Student: A phenylalanine sits on a helix at the site in question, on a CdiI immunity protein domain-containing protein from Planctomycetota.

The target sequence is: MDLKDYCSQRWPQLYEFSHYFNEDVNELFGSTEGAIGAFLSNSSPEHVERVLNELEEYLVFSREYLSKHPEANDDYLYDSMAFNYIPSAEGYTAIGWLEHVRERFRDYLARTQGQGQ

The starting nanobody, numbered sequentially rather than by an antibody scheme, is: QVQLQESGGGLVQAGGSLRLSCAASGTFSIIIVMGWYRQAPGKERELVASIFSDGTINYADSVKGRFTISRDNAKNTVYLQMNSLKPEDTAVYYCAVFGTLATPGALPELYWGQGTQVTVSS

Folding the sequences together gives this model.
């Protein structure tokens, strides 16, 4: 089972989210930040929470994977989860961008549900 | 199979008006965003206007105040009212829909129309 097959089967809610990041993301949403925003505004807090839970697990896996494959950084998000996104183009590592997405999700949930889911 | 059926293009004199419409076939569980894009000869395709399921609307600066986007969710249809048309609005106009079909295992996808020509004579 290749990396994308494993990750997409393990984290199917995150895999659905990743499809917001396609070759036309700038035309659709203005930017990758716009794509994150569109997902948040179009989703219930319960749905965002499910994706966040998968993102947390994917982050743990991703840190371990990239510690063993540091050369894969710019390809990793596409090769593992189909994000059509090059993190270094915006000054991120792959992990740094995933942590940024997590922070955006956490901030959304804090505003809509109070502390802590 | 999704098909986007565009209509309303054509030739118009500067200062005139056109109304584009685009209906998406198929049954969607959600249509996240619908929009209009245009491509003039020798230029890259650009956003003209988009409308999201939550009602958020975006316009290119070059069309603000002249163009109005709207959608009819019951018909899966998006409209573009184009007023005060200028020769620089001449382009092929493409409808785009980003959404998820109501089939098991469907993922969000982007669908494009074939385009409709808008020509504004000076």
């Amino acid at each position: 089972m290749d990396l994308k097959d494993y990750c997409s089967q393990r984290w199917p809610q995150l895999y659905e989210f990743s499809h917001y990041f396609n070759e036309d993301v700038n035309e659709l949403f203005g930017s990758t930040e716009g794509a994150i925003g569109a997902f948040l505004s179009n989703s219930s807090p319960e749905h965002v929470e499910r994706v966040l839970n998968e993102l947390e697990e994917y982050l743990v896996f991703s840190r371990e994977y990239l510690s063993k494959h540091p050369e894969a950084n710019d390809d990793y998000l596409y090769d593992s989860m189909a994000f059509n996104y090059i993190p270094s183009a915006e000054g991120y590592t792959a992990i740094g961008w995933l942590e940024h997405v997590r922070e955006r999700f956490r901030d959304y949930l804090a505003r809509t549900q109070g502390q802590g889911q | 199979q999704v098909q986007l059926q565009e209509s309303g293009g054509g030739l118009v004199q500067a200062g005139g008006s056109l109304r584009l419409s685009c209906a998406a076939s198929g049954t969607f569980s959600i249509i996240i965003v619908m929009g209009w894009y245009r491509q003039a000869p020798g230029k890259e395709r650009e956003l003209v206007a988009s409308i999201f399921s939550d009602g958020t609307i975006n316009y290119a600066d070059s069309v603000k105040g002249r163009f109005t986007i709207s959608r009819d969710n019951a018909k899966n249809t998006v409209y573009l009212q184009m007023n005060s048309l200028k020769p620089e609005d001449t382009a092929v106009y493409y409808c785009a829909v980003f959404g998820t079909l109501a089939t098991p295992g469907a993922l969000p996808e982007l669908y494009w129309g074939q385009g409709t020509q808008v020509t504004v004579s000076s």

How do they meet?

Tutor: Every structure and outcome here is computed, with no binding measured. That phenylalanine is target F29. Nanobody F52 in CDR2 lies against it, as does F98 in CDR3, which also reaches target Y20 and L28. Further along CDR3, L107 and P108 cover target E16 and H19, while L110 meets target D24 and L28. Each design builds on the best so far, the baseline, and is compared with it.

Student: What does I30Q+P108T+L110W do to the nanobody?

Tutor: The predicted effect is strongly negative. I30 in CDR1 normally rests on target N42, so three contacting side chains change together. No reliable pose emerges, and no single replacement can be blamed.

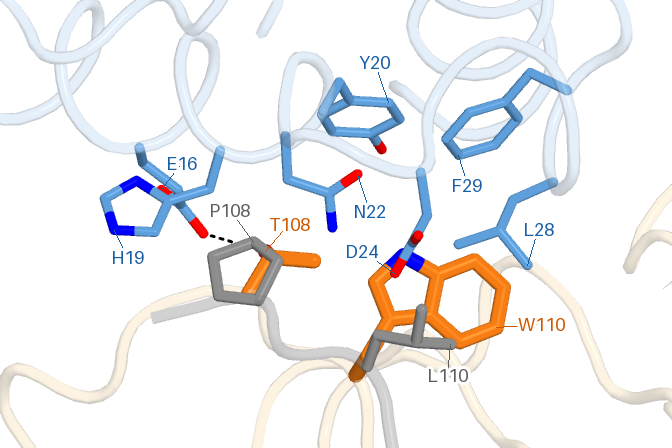
L110W and P108T are shown near target H19, Y20, D24 and L28, with old side chains gray, new ones orange and target residues blue. Only one of the repeated predictions is pictured each time, with dashes for its possible hydrogen bonds; the text goes by what most predictions agree on, which may be fewer bonds.

Student: And I30N+D54T?

Tutor: The predicted effect is neutral, so the baseline stays. N30 only grazes target N42, and position 54 in CDR2 trades its hydrogen bond to target S41 for packing. Neither original contact seems essential.

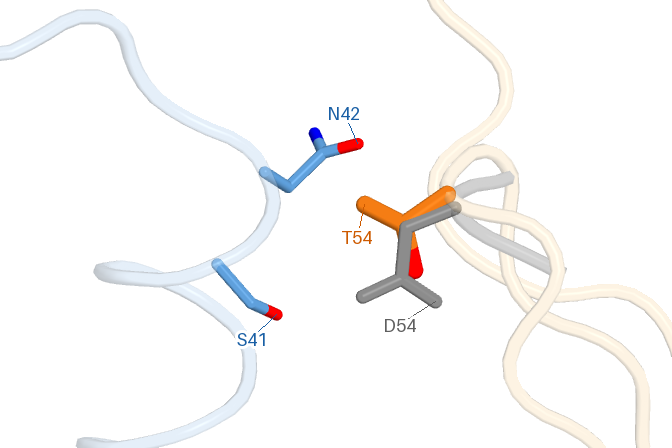
D54T appears beside target S41 and N42.

Student: What about P108S alone?

Tutor: Its predicted effect is negative. Proline fits against target E16, H19 and Y20, whereas serine merely brushes the latter two. A small polar side chain probably covers those rings too poorly.

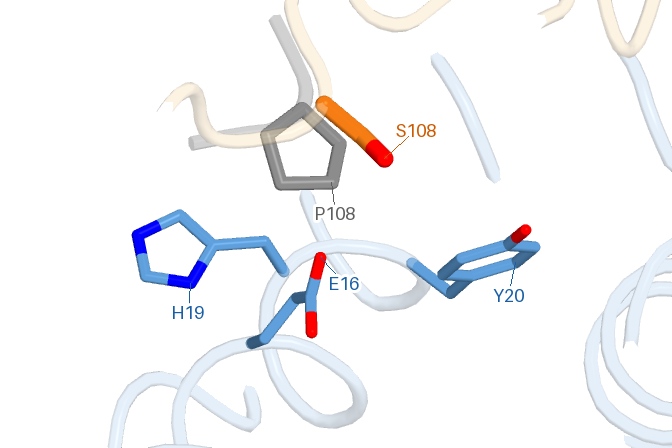
P108S is shown with target E16, H19 and Y20.

Student: How does V33F+L107Y fare?

Tutor: It has a large negative predicted effect. F33 in CDR1 presses on target L28, which valine hardly reaches. Y107 keeps target H19 but gives up leucine's contacts with target Y15 and E16. Either ring may be too bulky.

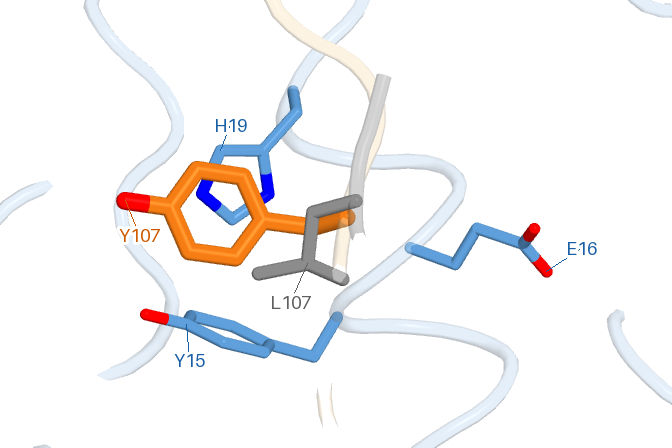
L107Y is drawn with target Y15, E16 and H19.

Student: And D54R+L107N?

Tutor: This comes out neutral in the prediction and is not kept. R54 hydrogen-bonds to the backbone of target S41, and N107 retains target E16 and H19 while losing Y15. Leucine therefore looks dispensable at 107.

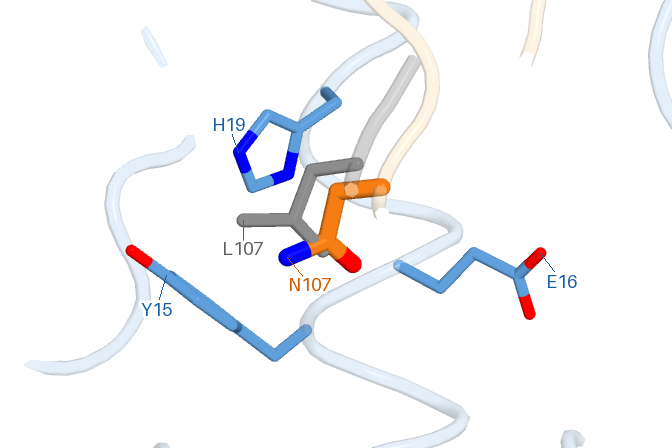
L107N appears near target Y15, E16 and H19.

Student: What happens with D54L+P108L+L110H?

Tutor: The predicted effect is sharply negative, with no dependable pose to inspect. Leucine cannot form D54's side-chain hydrogen bond to target S41, and histidine brings polarity beside target L28. Since position 54 tolerates other replacements, the CDR3 pair is the likelier cause.

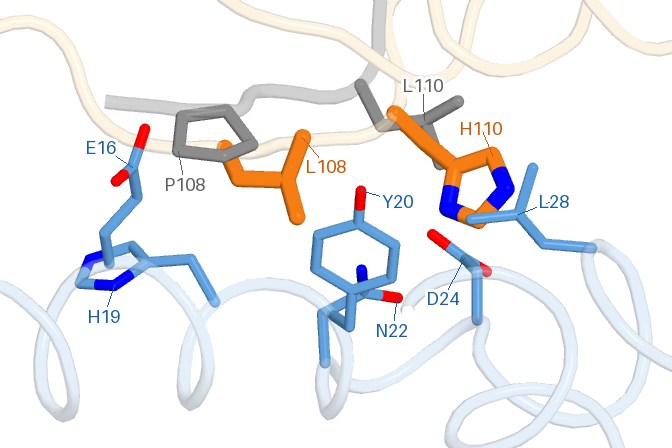
L110H and P108L are overlaid on the baseline pose near target H19, Y20, D24 and L28.

Student: What of S53T+F98T+P108Y?

Tutor: A strongly negative effect is predicted. The design removes the ring lying against target Y20, L28 and F29, alters the serine bonded to target N42, and enlarges position 108. Its placement is too uncertain to reveal new contacts.

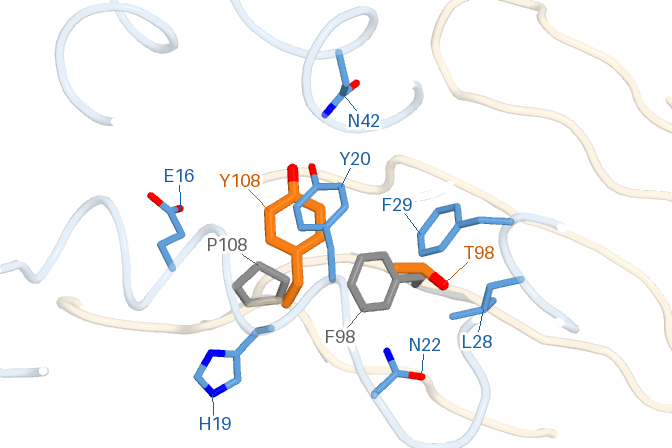
P108Y and F98T are laid onto the baseline pose beside target H19, Y20, L28 and F29.

Student: And V33I+S53G+F98Y?

Tutor: The predicted effect is negative. I33 packs more fully against target L28 and F29, and Y98 gains a hydrogen bond to the backbone of target H19, but G53 loses the bond to target N42. That loss, or the cost of burying a hydroxyl, may outweigh the gains.

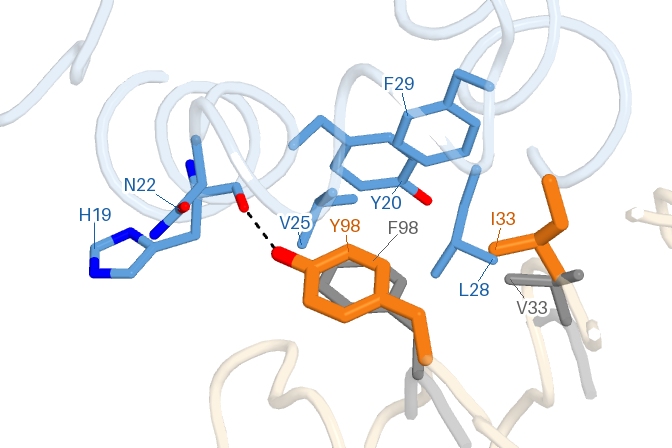
F98Y and V33I are shown among target H19, Y20, V25, L28 and F29.

Student: How about T100R+L107G+P108I?

Tutor: The predicted effect is positive, and this becomes the baseline. T100 has no lasting contact, whereas R100 forms a salt bridge with target E16. G107 surrenders most of leucine's packing, while I108 rests on target E16 and hydrogen-bonds through its backbone to target E16 and H19. Charge pairing and a more flexible CDR3 may both help, but their shares cannot be separated.

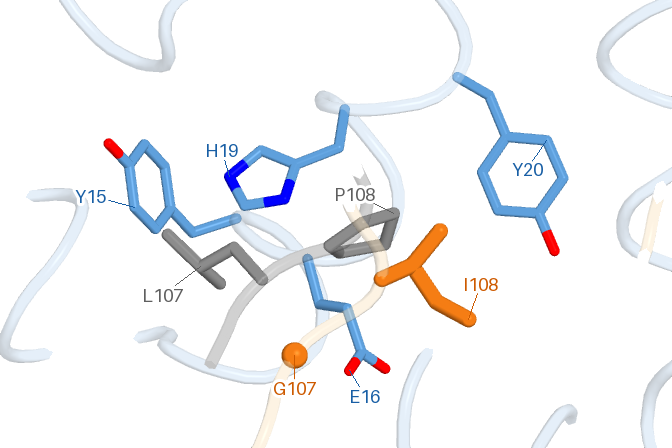
P108I and L107G appear with target Y15, E16, H19 and Y20.

Student: What does F52L+E109R do?

Tutor: Its predicted effect is positive, and both replacements carry forward. In the baseline, F52 touches target L28 and F29. L52 keeps only the latter, and nanobody S50 gains packing and a hydrogen bond with target L28. R109 loses glutamate's faint contact with target H19, though the charge reversal might suit this acidic site.

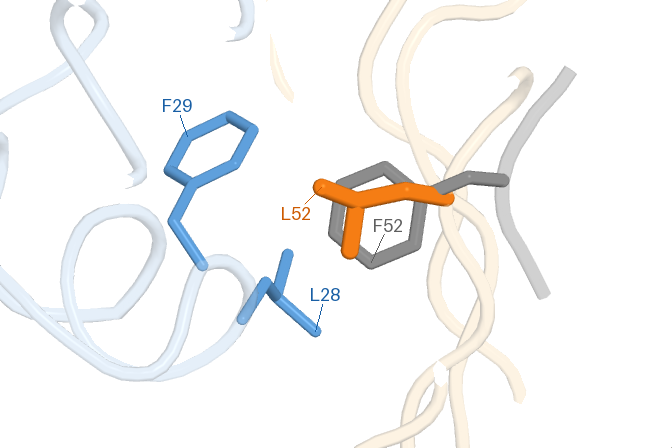
F52L is drawn beside target L28 and F29.

Student: And G107M?

Tutor: Here the predicted effect is negative. Methionine lies against target Y15 and E16, where glycine only skims the latter, yet nanobody I32 loses target F29 and framework Y37 loses its hold on target D24 and L28. The local gain may shift the wider interface.

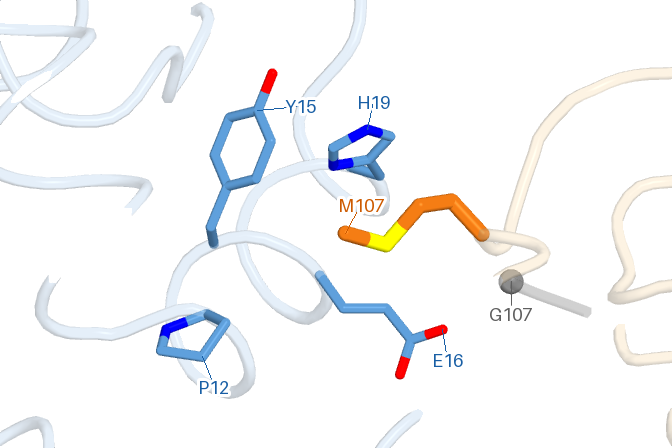
G107M is shown near target P12, Y15, E16 and H19.

Student: What comes of S53N+N58Y+L110P?

Tutor: A large negative effect is predicted. N53 still bonds to target N42, and position 58 in CDR2 moves its hydrogen bond from the backbone of target L28 to that of F29. P110 abandons leucine's packing on target D24 and V25, a plausible cause, though not an isolated one.

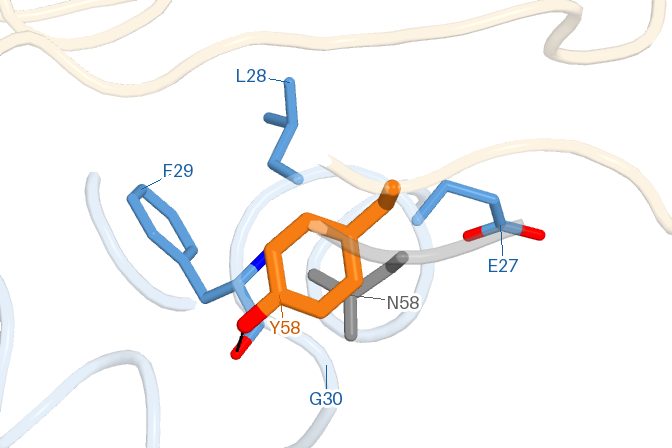
N58Y appears alongside target E27, L28, F29 and G30.

Student: And N58S+L110F?

Tutor: The predicted effect is strongly negative. S58 bonds to the backbone of target E27 instead of L28, while F110 leaves target D24 and V25 and only grazes N22 and L28. Nanobody S50 also loses its bond to target L28. A larger hydrophobic side chain need not pack better.

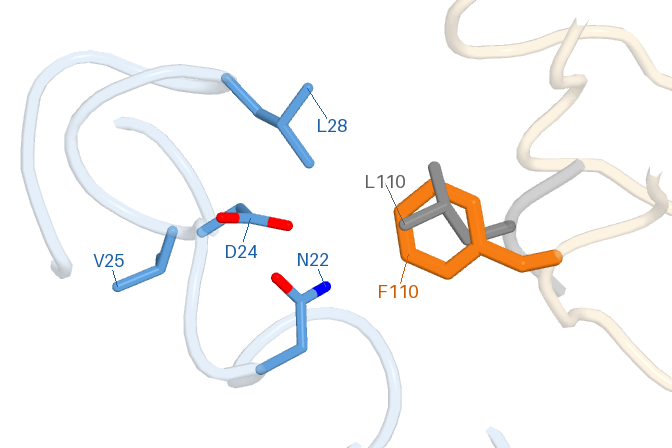
L110F is shown with target N22, D24, V25 and L28.

Student: What about I30S?

Tutor: With a positive predicted effect, it joins the baseline. Serine gives up isoleucine's contact with target N42, while nanobody I108 gains packing on target H19. The contacts do not clearly explain the improvement.

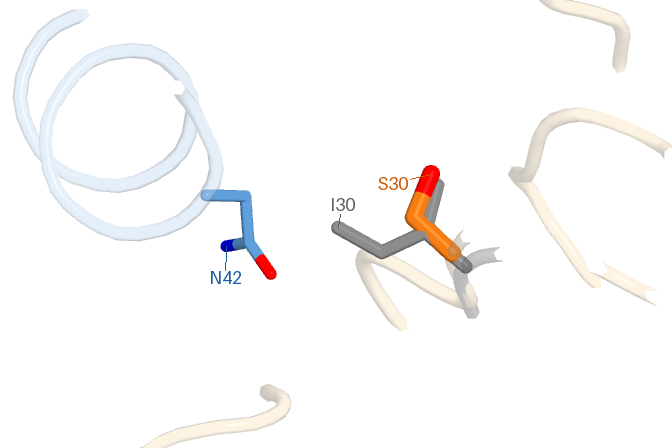
I30S is drawn near target N42.

Student: How does I31N+R100K fare?

Tutor: The predicted effect is heavily negative. Position 31 still brushes target N42, and lysine keeps the salt bridge to target E16, so the contacts offer no explanation. Either replacement could be responsible.

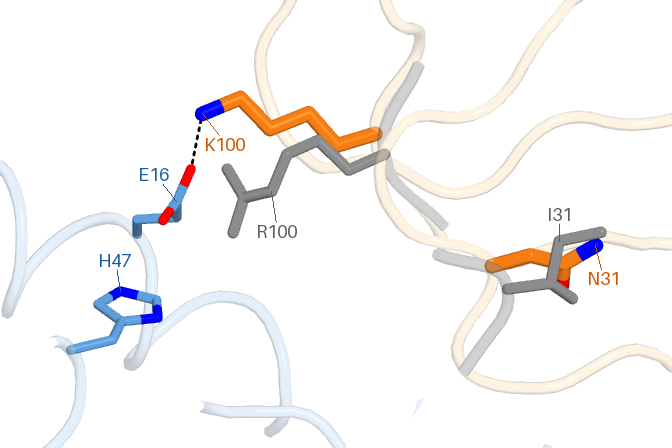
R100K and I31N appear with target E16 and H47.

Student: And N58D+F98W+R100Y?

Tutor: Its predicted effect is strongly negative, and no trustworthy pose remains. Tyrosine cannot keep the salt bridge to target E16, aspartate brings charge near the backbone of target L28, and tryptophan may crowd the space among target H19, Y20, V25 and F29.

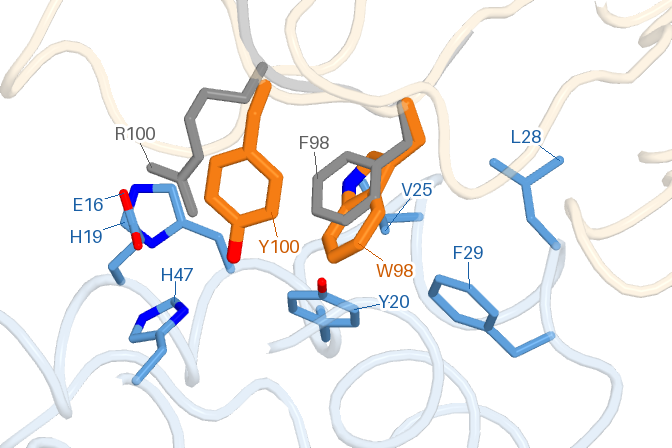
F98W and R100Y are overlaid on the baseline pose near target E16, H19, Y20, V25 and F29.

Student: What does F98I do?

Tutor: Even alone, it has a large negative predicted effect. Isoleucine touches target V25, L28 and F29 but loses H19 and Y20, and nanobody R100 swaps its salt bridge for hydrogen bonds to target Y20 and N42. Phenylalanine's flat ring probably spans this aromatic patch and keeps CDR3 seated.

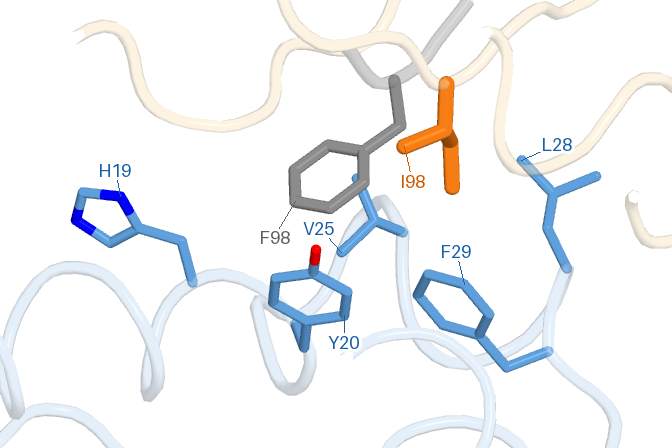
F98I is shown among target H19, Y20, V25, L28 and F29.

Student: Which design is best overall?

Tutor: The one carrying I30S+F52L+T100R+L107G+P108I+E109R. Relative to the start, the predicted effect is strongly positive, and the interface is modelled with confidence.

Its sequence is: QVQLQESGGGLVQAGGSLRLSCAASGTFSSIIVMGWYRQAPGKERELVASILSDGTINYADSVKGRFTISRDNAKNTVYLQMNSLKPEDTAVYYCAVFGRLATPGAGIRLYWGQGTQVTVSS

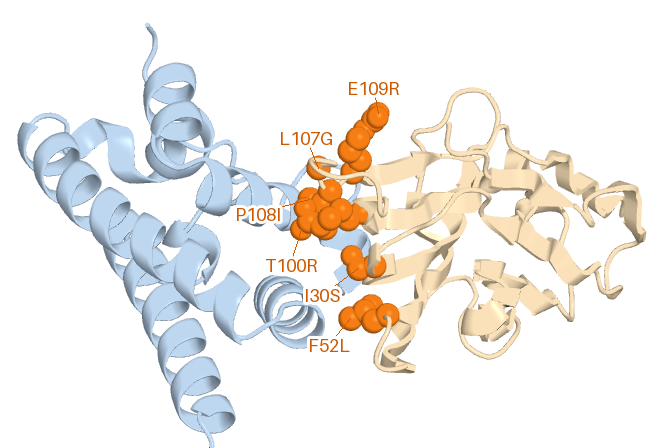
The final complex shows the target in pale blue and the nanobody in pale orange, with side chains that differ from the start as orange spheres.

Student: So what does this target want from a binder?

Tutor: The predictions favor a closely fitted hydrophobic center. Nanobody F98 meets target H19, Y20, V25 and F29, with aliphatic I32, V33 and L52 also gathered around that phenylalanine. Nanobody I108 covers target E16, H19 and Y20, and L110 rests on target D24 and V25.

Around this center they favor polar partners: R100 for target E16, S53 for target N42, S50 and N58 for the backbone of target L28, and Y37 for the backbone of target D24. Small residues suit nanobody positions 30 and 107.

The clearest things to avoid, each seen alone, are isoleucine at 98, serine at 108 and methionine at 107. Every design replacing nanobody S53, N58 or L110 also fares worse, though always alongside other replacements. An added contact is no guarantee of better predicted binding, especially when it costs contacts elsewhere.